Interviewer: The target is an AraC effector-binding domain-containing protein from Bacillota.

Target sequence: MKVIIKNLPSLEVAFIRRTGSYFEPQDHWGKLLNWSIENKLYPLEQSFIGISLDNPELVASHMCRHDACVTIPKNFEKEQHEDVQFKSVDGGLYALYQFYDEPHKLSEVYRYMYAVWLPNSEYSADYDRDNLEFCMNNVAEDLEGKLKVDLFVPIKKNK

Starting minibinder: WSYTRADLTEPERELLERVDRGIEEQLEAAKYDPVGARRAIRALSRLYRFVYGSLRRRVEREAQ

Structure prediction before any mutation:
């Protein structure tokens, strides 16, 4: 498995937050896609990013938050958009894993990053920032049914 | 060195087992709704982050 160290810029995003169990279907992605099409952000150069904000071991299931995000251009007019919220995603140092495989294999990547790669690296996880999942394909359109995700784990150098 | 399921607390192991069962159910459901199942598996797989992230955070704290 190949891990790449990246220094990301801060990103401006529009997002729709879902509050509820991570074990239930997540329909806010469809709403975000429709909004993005209406605002001419899809299928252009913008990135779709998933962020899970709450640990279900620490936060009641019905209160767990997930943000479905799309990047916006610097000049994007933010006023008069009642369907979405806006925020900045922190830049800085990340460990990147570029995943392209059957969806059920993604769980092993998360285990690998935290249980294998981080312990044997010169980095620690930065728990003040969120993991970023860049959606790199529409799995419905992939001929092999594979999921393409760029996983960014926030890190800081040990010392 | 690496960590395994044996290094998890009981609540962490229980969450991981629930996630694994959910993934197995969705692999079967893929026969009838393959797109929905793939999306559900992705959503479930990311929960591994919280389980192994909690383990990693605990180990890092103890080493300080």
């Amino acid at each position: 498995m190949k891990v790449i160290i990246k220094n990301l810029p801060s990103l401006e995003v529009a997002f729709i937050r879902r509050t509820g169990s991570y074990f239930e279907p997540q329909d806010h992605w469809g709403k975000l896609l429709n909004w993005s099409i209406e605002n001419k952000l899809y299928p252009l150069e913008q990135s779709f990013i998933g962020i899970s904000l709450d640990n279900p071991e620490l936060v009641a299931s019905h209160m767990c938050r997930h943000d479905a995000c799309v990047t916006i251009p610097k000049n994007f007019e933010k006023e008069q958009h009642e369907d979405v919220q806006f925020k900045s995603v922190d830049g800085g140092l990340y460990a990147l894993y570029q995943f392209y495989d059957e969806p059920h294999k993604l769980s092993e990547v998360y285990r690998y990053m935290y249980a294998v790669w981080l312990p044997n690296s010169e980095y620690s996880a930065d728990y003040d920032r969120d993991n970023l999942e860049f959606c790199m394909n529409n799995v419905a359109e992939d001929l092999e049914g594979k999921l393409k995700v760029d996983l960014f784990v926030p890190i800081k150098k040990n010392k | 060195w690496s960590y395994t399921r044996a290094d998890l607390t009981e609540p962490e192991r229980e969450l991981l087992e629930r996630v694994d069962r959910g993934i197995e159910e969705q692999l079967e459901a893929a026969k009838y709704d393959p797109v929905g199942a793939r999306r559900a598996i992705r959503a479930l797989s990311r929960l591994y982050r919280f389980v192994y992230g909690s383990l990693r955070r605990r180990v890092e704290r103890e080493a300080q």

Designer: All structures and effects on binding here are computed predictions, not laboratory measurements.

Interviewer: What does R38F/I41M do in the binder's second helix?

Designer: It is predicted to destabilize the complex greatly. R38 originally rests against the target's P103, V139 and G145, and I41 against P103 and H104. The variant cannot be placed reliably, so neither replacement can be singled out.

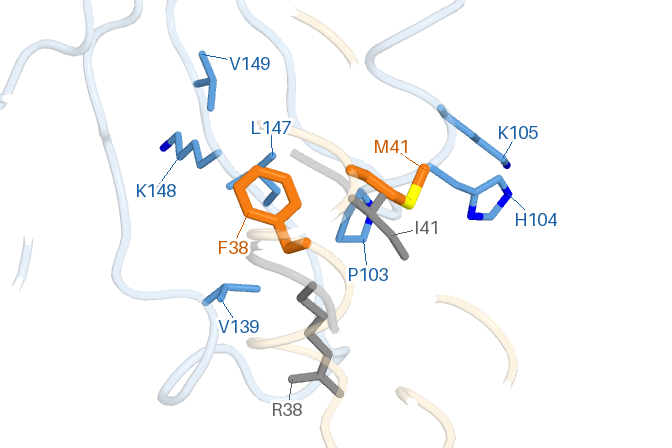
R38F/I41M overlaid on the earlier pose near target P103, H104 and V139, with old side chains gray, new ones orange and target residues blue. Only one of the repeated predictions is pictured each time, with dashes for its possible hydrogen bonds; the discussion ignores those that don't recur across predictions.

Interviewer: And R42L/R57L, along the same helix?

Designer: The predicted effect is negative, and the pose is uncertain. Leucine cannot reproduce R42's salt bridge to target E133, which may matter, though R57's fit against target Y127 could also suffer.

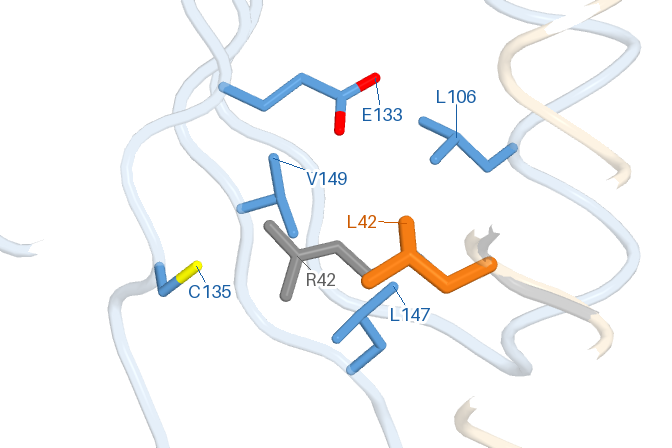
R42L beside target L106, E133 and L147.

Interviewer: How does S2F/P11N/G53L fare?

Designer: It is far inferior by the score, with no dependable pose. S2, in the opening loop, lies against target V116, while P11 and G53 only graze the target. Larger side chains at 2 or 53 might crowd the interface.

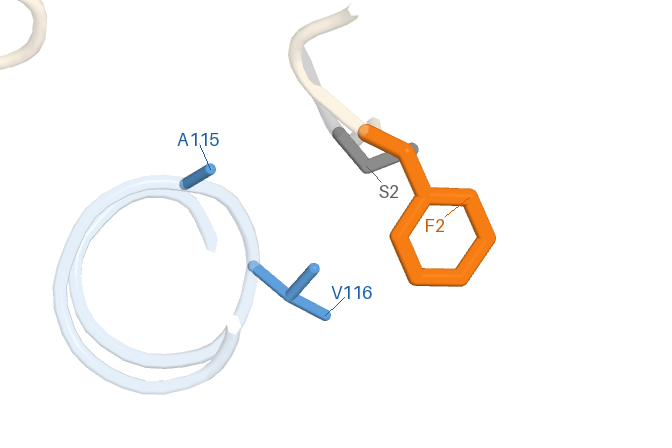
S2F on the earlier pose, near target A115 and V116.

Interviewer: What about W1V/L27Q?

Designer: That pair is predicted to stabilize the complex and becomes the current lead. Position 1 keeps its backbone hydrogen bond to target N120. In the first helix, Q27 retains leucine's contact with target H104 and adds a hydrogen bond, a plausible source of the gain.

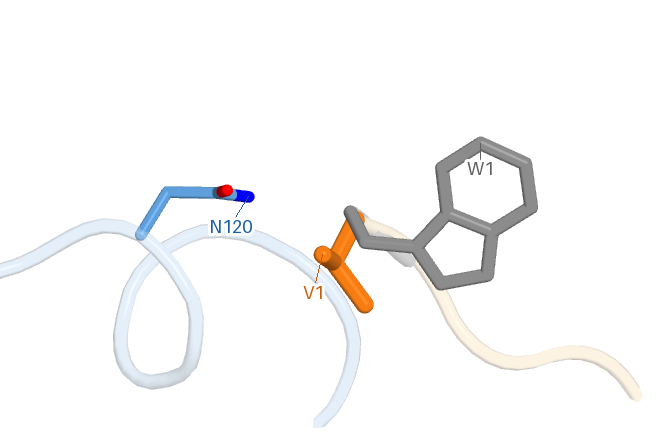
W1V beside target N120.

Interviewer: From that lead, what comes of V1Q/R46I?

Designer: A large negative predicted effect. Q1 preserves the backbone bond. In the lead's second helix, R46 hydrogen-bonds to target S52 and H66 and forms a salt bridge with E133. Isoleucine merely touches target S52 and Y110, suggesting that this site prefers a polar partner.

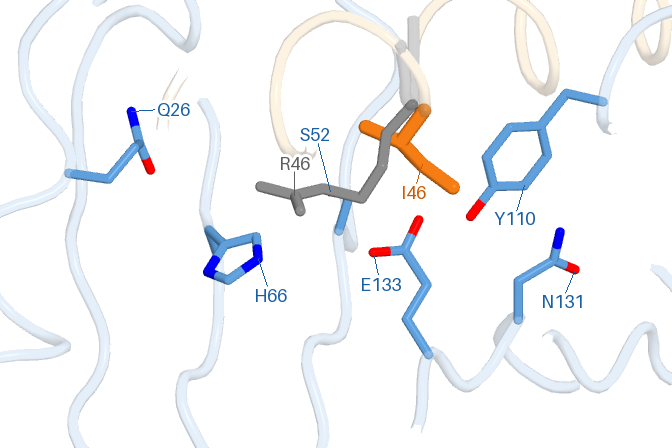
R46I among target S52, H66, Y110 and E133.

Interviewer: Where does L15F/R57Q rank?

Designer: Far below the current lead by the score. First-helix L15 sits against target F23 and E57, and R57 against target Y127. Without a trustworthy pose for the variant, the cause stays open.

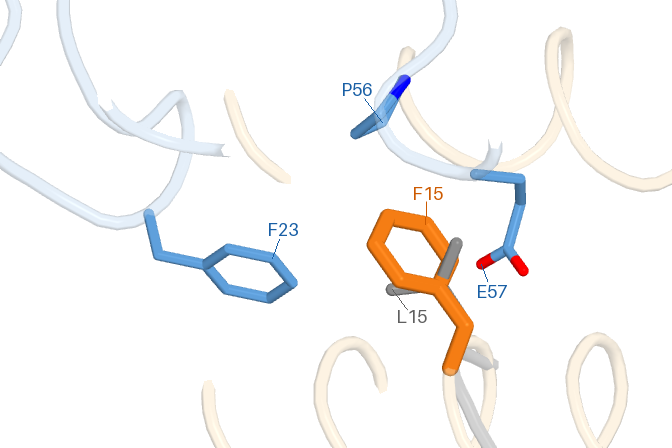
L15F near target F23, P56 and E57.

Interviewer: What happens with E12Q/R39I, one in each helix?

Designer: The predicted effect is strongly positive, making this the current lead. E12 sits near the target's similarly negative E57, whereas neutral Q12 hydrogen-bonds to it, probably relieving repulsion. Position 39 trades contact with target W29 for Q26 and V139. This trial cannot separate their contributions.

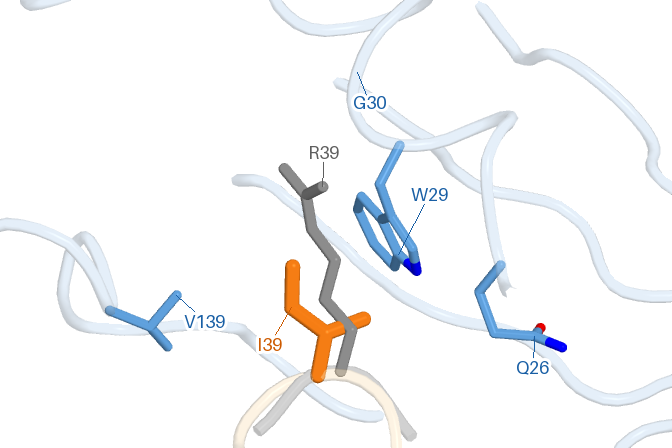
R39I with target Q26, W29 and V139.

Interviewer: And R49T/S54Y/R56W, in the second helix?

Designer: They are predicted to destabilize the complex severely, leaving no credible pose. In the lead, R49 hydrogen-bonds to target N131, S54 bonds to target N55 and E57, and R56 touches target Y114 and P119. Two new aromatic rings may be hard to accommodate.

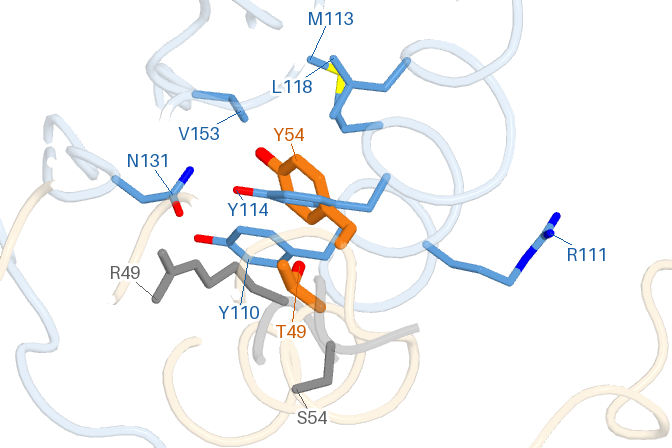
R49T/S54Y on the earlier pose, with target Y110, Y114 and N131.

Interviewer: How about Y48N/E60T on that helix?

Designer: It is much inferior by the score, and its placement is unclear. Y48 leans on target S107, while E60 only brushes the target, so losing the ring seems the likelier cause.

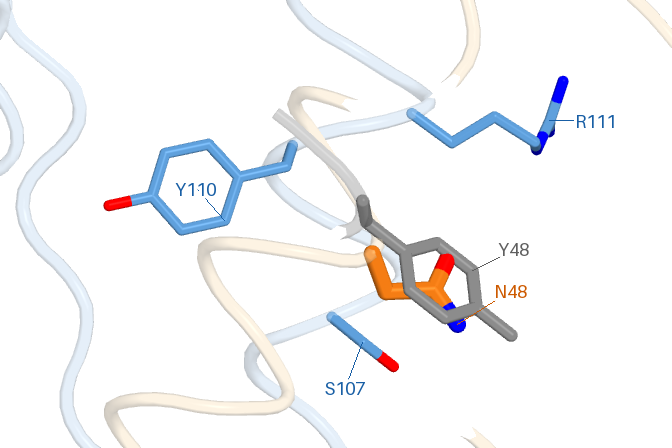
Y48N on the earlier pose, near target S107, Y110 and R111.

Interviewer: What does I23V/Y48Q give?

Designer: A strongly negative predicted effect, again without a reliable pose. This also hints that the tyrosine matters, but shortening first-helix I23, which touches target H104, could contribute.

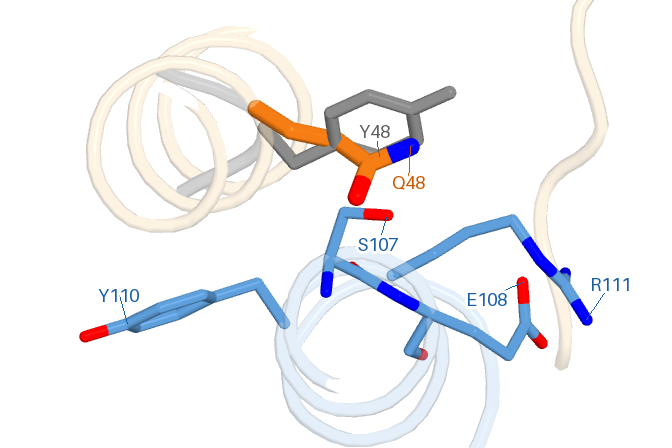
Y48Q on the earlier pose, beside target S107, E108 and R111.

Interviewer: And I41M/R49D?

Designer: Heavy destabilization is predicted, and the new contacts are uncertain. In the lead, I41 meets target P103, and R49 lies along target Y110, Y114 and N131. Aspartate might be costly to bury there, with the target's acidic E133 nearby.

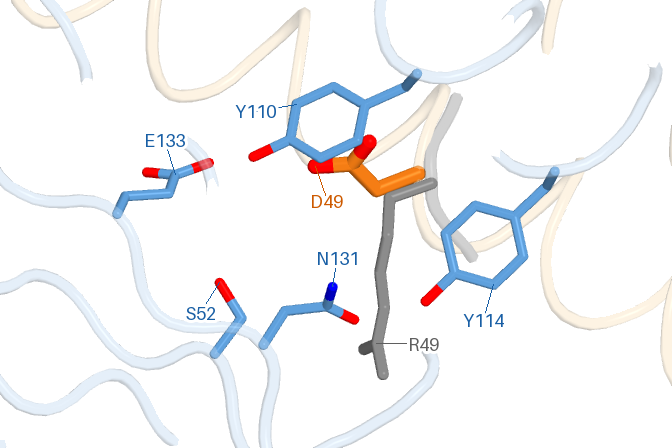
R49D on the earlier pose, among target Y110, Y114, N131 and E133.

Interviewer: What follows from I39L/S45D?

Designer: That variant is far inferior by the score and has no settled pose. I39 touches target Q26 and V139, and S45, further along the helix, nestles against target L106 and S107. Leucine is a conservative replacement, so charge at 45 is the stronger suspect.

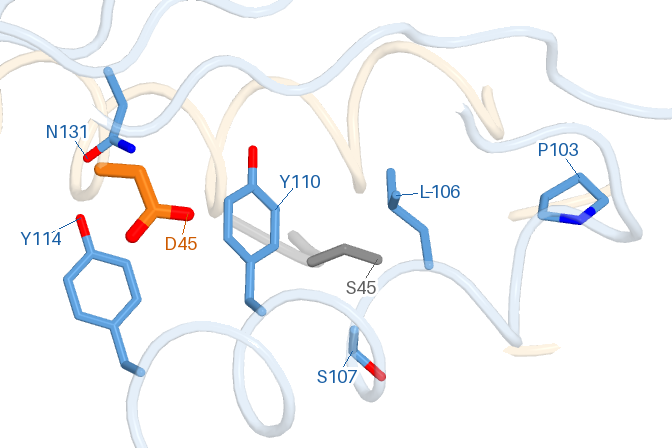
S45D on the earlier pose, near target L106, S107 and Y110.

Interviewer: How does I39R/R49G compare?

Designer: It is superior by the score and becomes the current lead. R39 returns to target W29, while G49 scarcely reaches target Y110 and Y114. Nearby, R42 regains its salt bridge to target E133, and S45 its hydrogen bond to the backbone of target S107. Glycine may let the helix settle, though the reversion alone could restore those bonds.

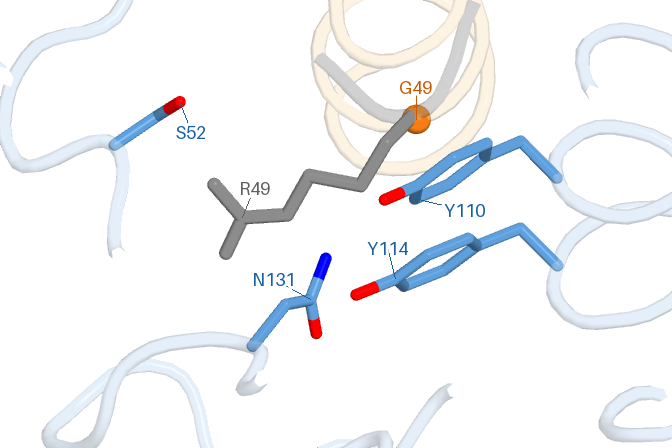
R49G beside target Y110, Y114 and N131.

Interviewer: What about Q12Y/V51Y/Y52D?

Designer: The predicted effect is sharply negative, with no convincing pose. The replacements remove the glutamine bonded to target E57, add bulk at 51 near that same residue, and put a charge where Y52 covers target R111 and A115. Any could be responsible.

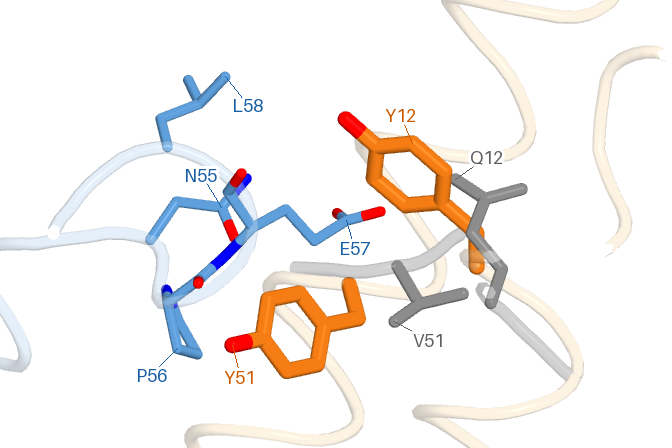
Q12Y/V51Y on the earlier pose, near target N55, P56 and E57.

Interviewer: And R56L/E60A?

Designer: The score is essentially unchanged, so the lead stays. L56 keeps arginine's contact with target P119 and adds Y114 and L118, while A60 gives up only glancing contacts. The extra packing brings no net predicted benefit.

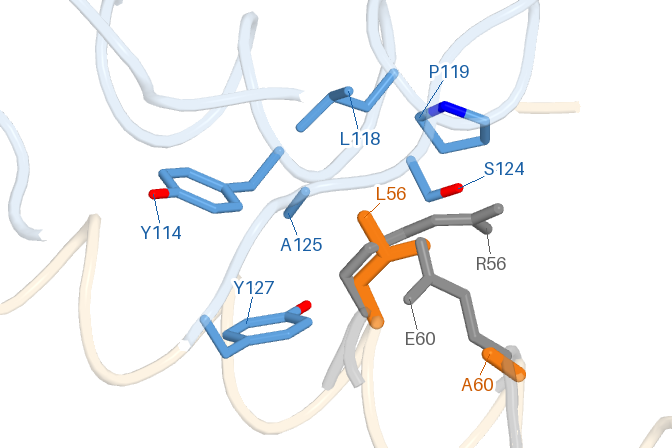
R56L/E60A with target Y114, L118, P119 and Y127.

Interviewer: What does V1M/R46S/R56L do?

Designer: It is predicted to stabilize the complex and is carried forward. M1 keeps the backbone bond to target N120, and L56 meets target Y114 and L118. S46 loses arginine's links to target H66 and E133 but still hydrogen-bonds to target S52. Isoleucine cannot, which may explain the contrast, though no replacement is isolated here.

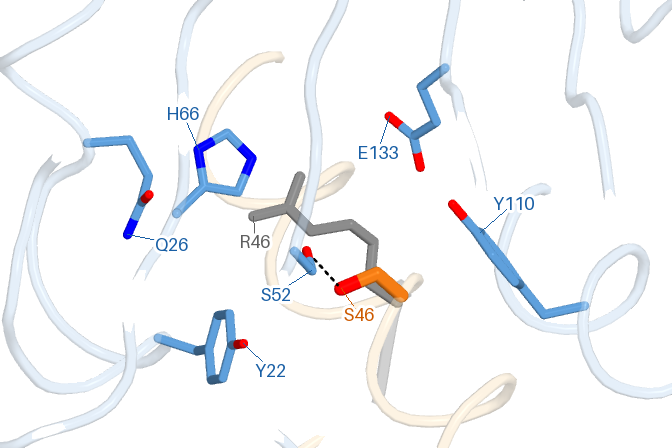
R46S among target S52, H66, Y110 and E133.

Interviewer: Which design ranks highest overall?

Designer: That one, far superior to the start by the score. It carries W1M/E12Q/L27Q/R46S/R49G/R56L.

Its sequence: MSYTRADLTEPQRELLERVDRGIEEQQEAAKYDPVGARRAIRALSSLYGFVYGSLLRRVEREAQ

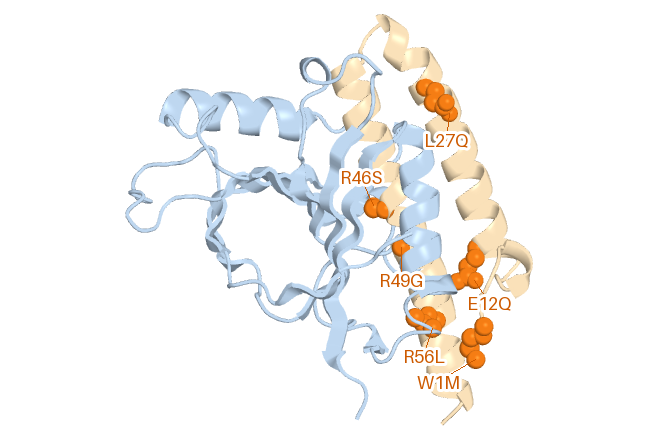
The final complex, with the target pale blue, the binder pale orange and side chains differing from the start as orange spheres.

Interviewer: What does this target want from a binder?

Designer: The predictions favor hydrophobic side chains at binder positions 15, 19, 44 and 47 around target F23, with aromatics retained at 48, 50 and 52. They favor neutral hydrogen-bonding partners at 12, 27 and 46, facing target E57, H104 and S52. The best design also keeps R42 paired with target E133 and R57 against target Y127. Position 1 bonds through its backbone and appears tolerant, while 45 and 49 can be small and 56 accepts leucine.

The predictions argue against acids at 12, 45, 49 and 52, isoleucine at 46, and large hydrophobic residues at 38, 53 and 54. Every trial combines replacements, so each of these preferences remains an inference.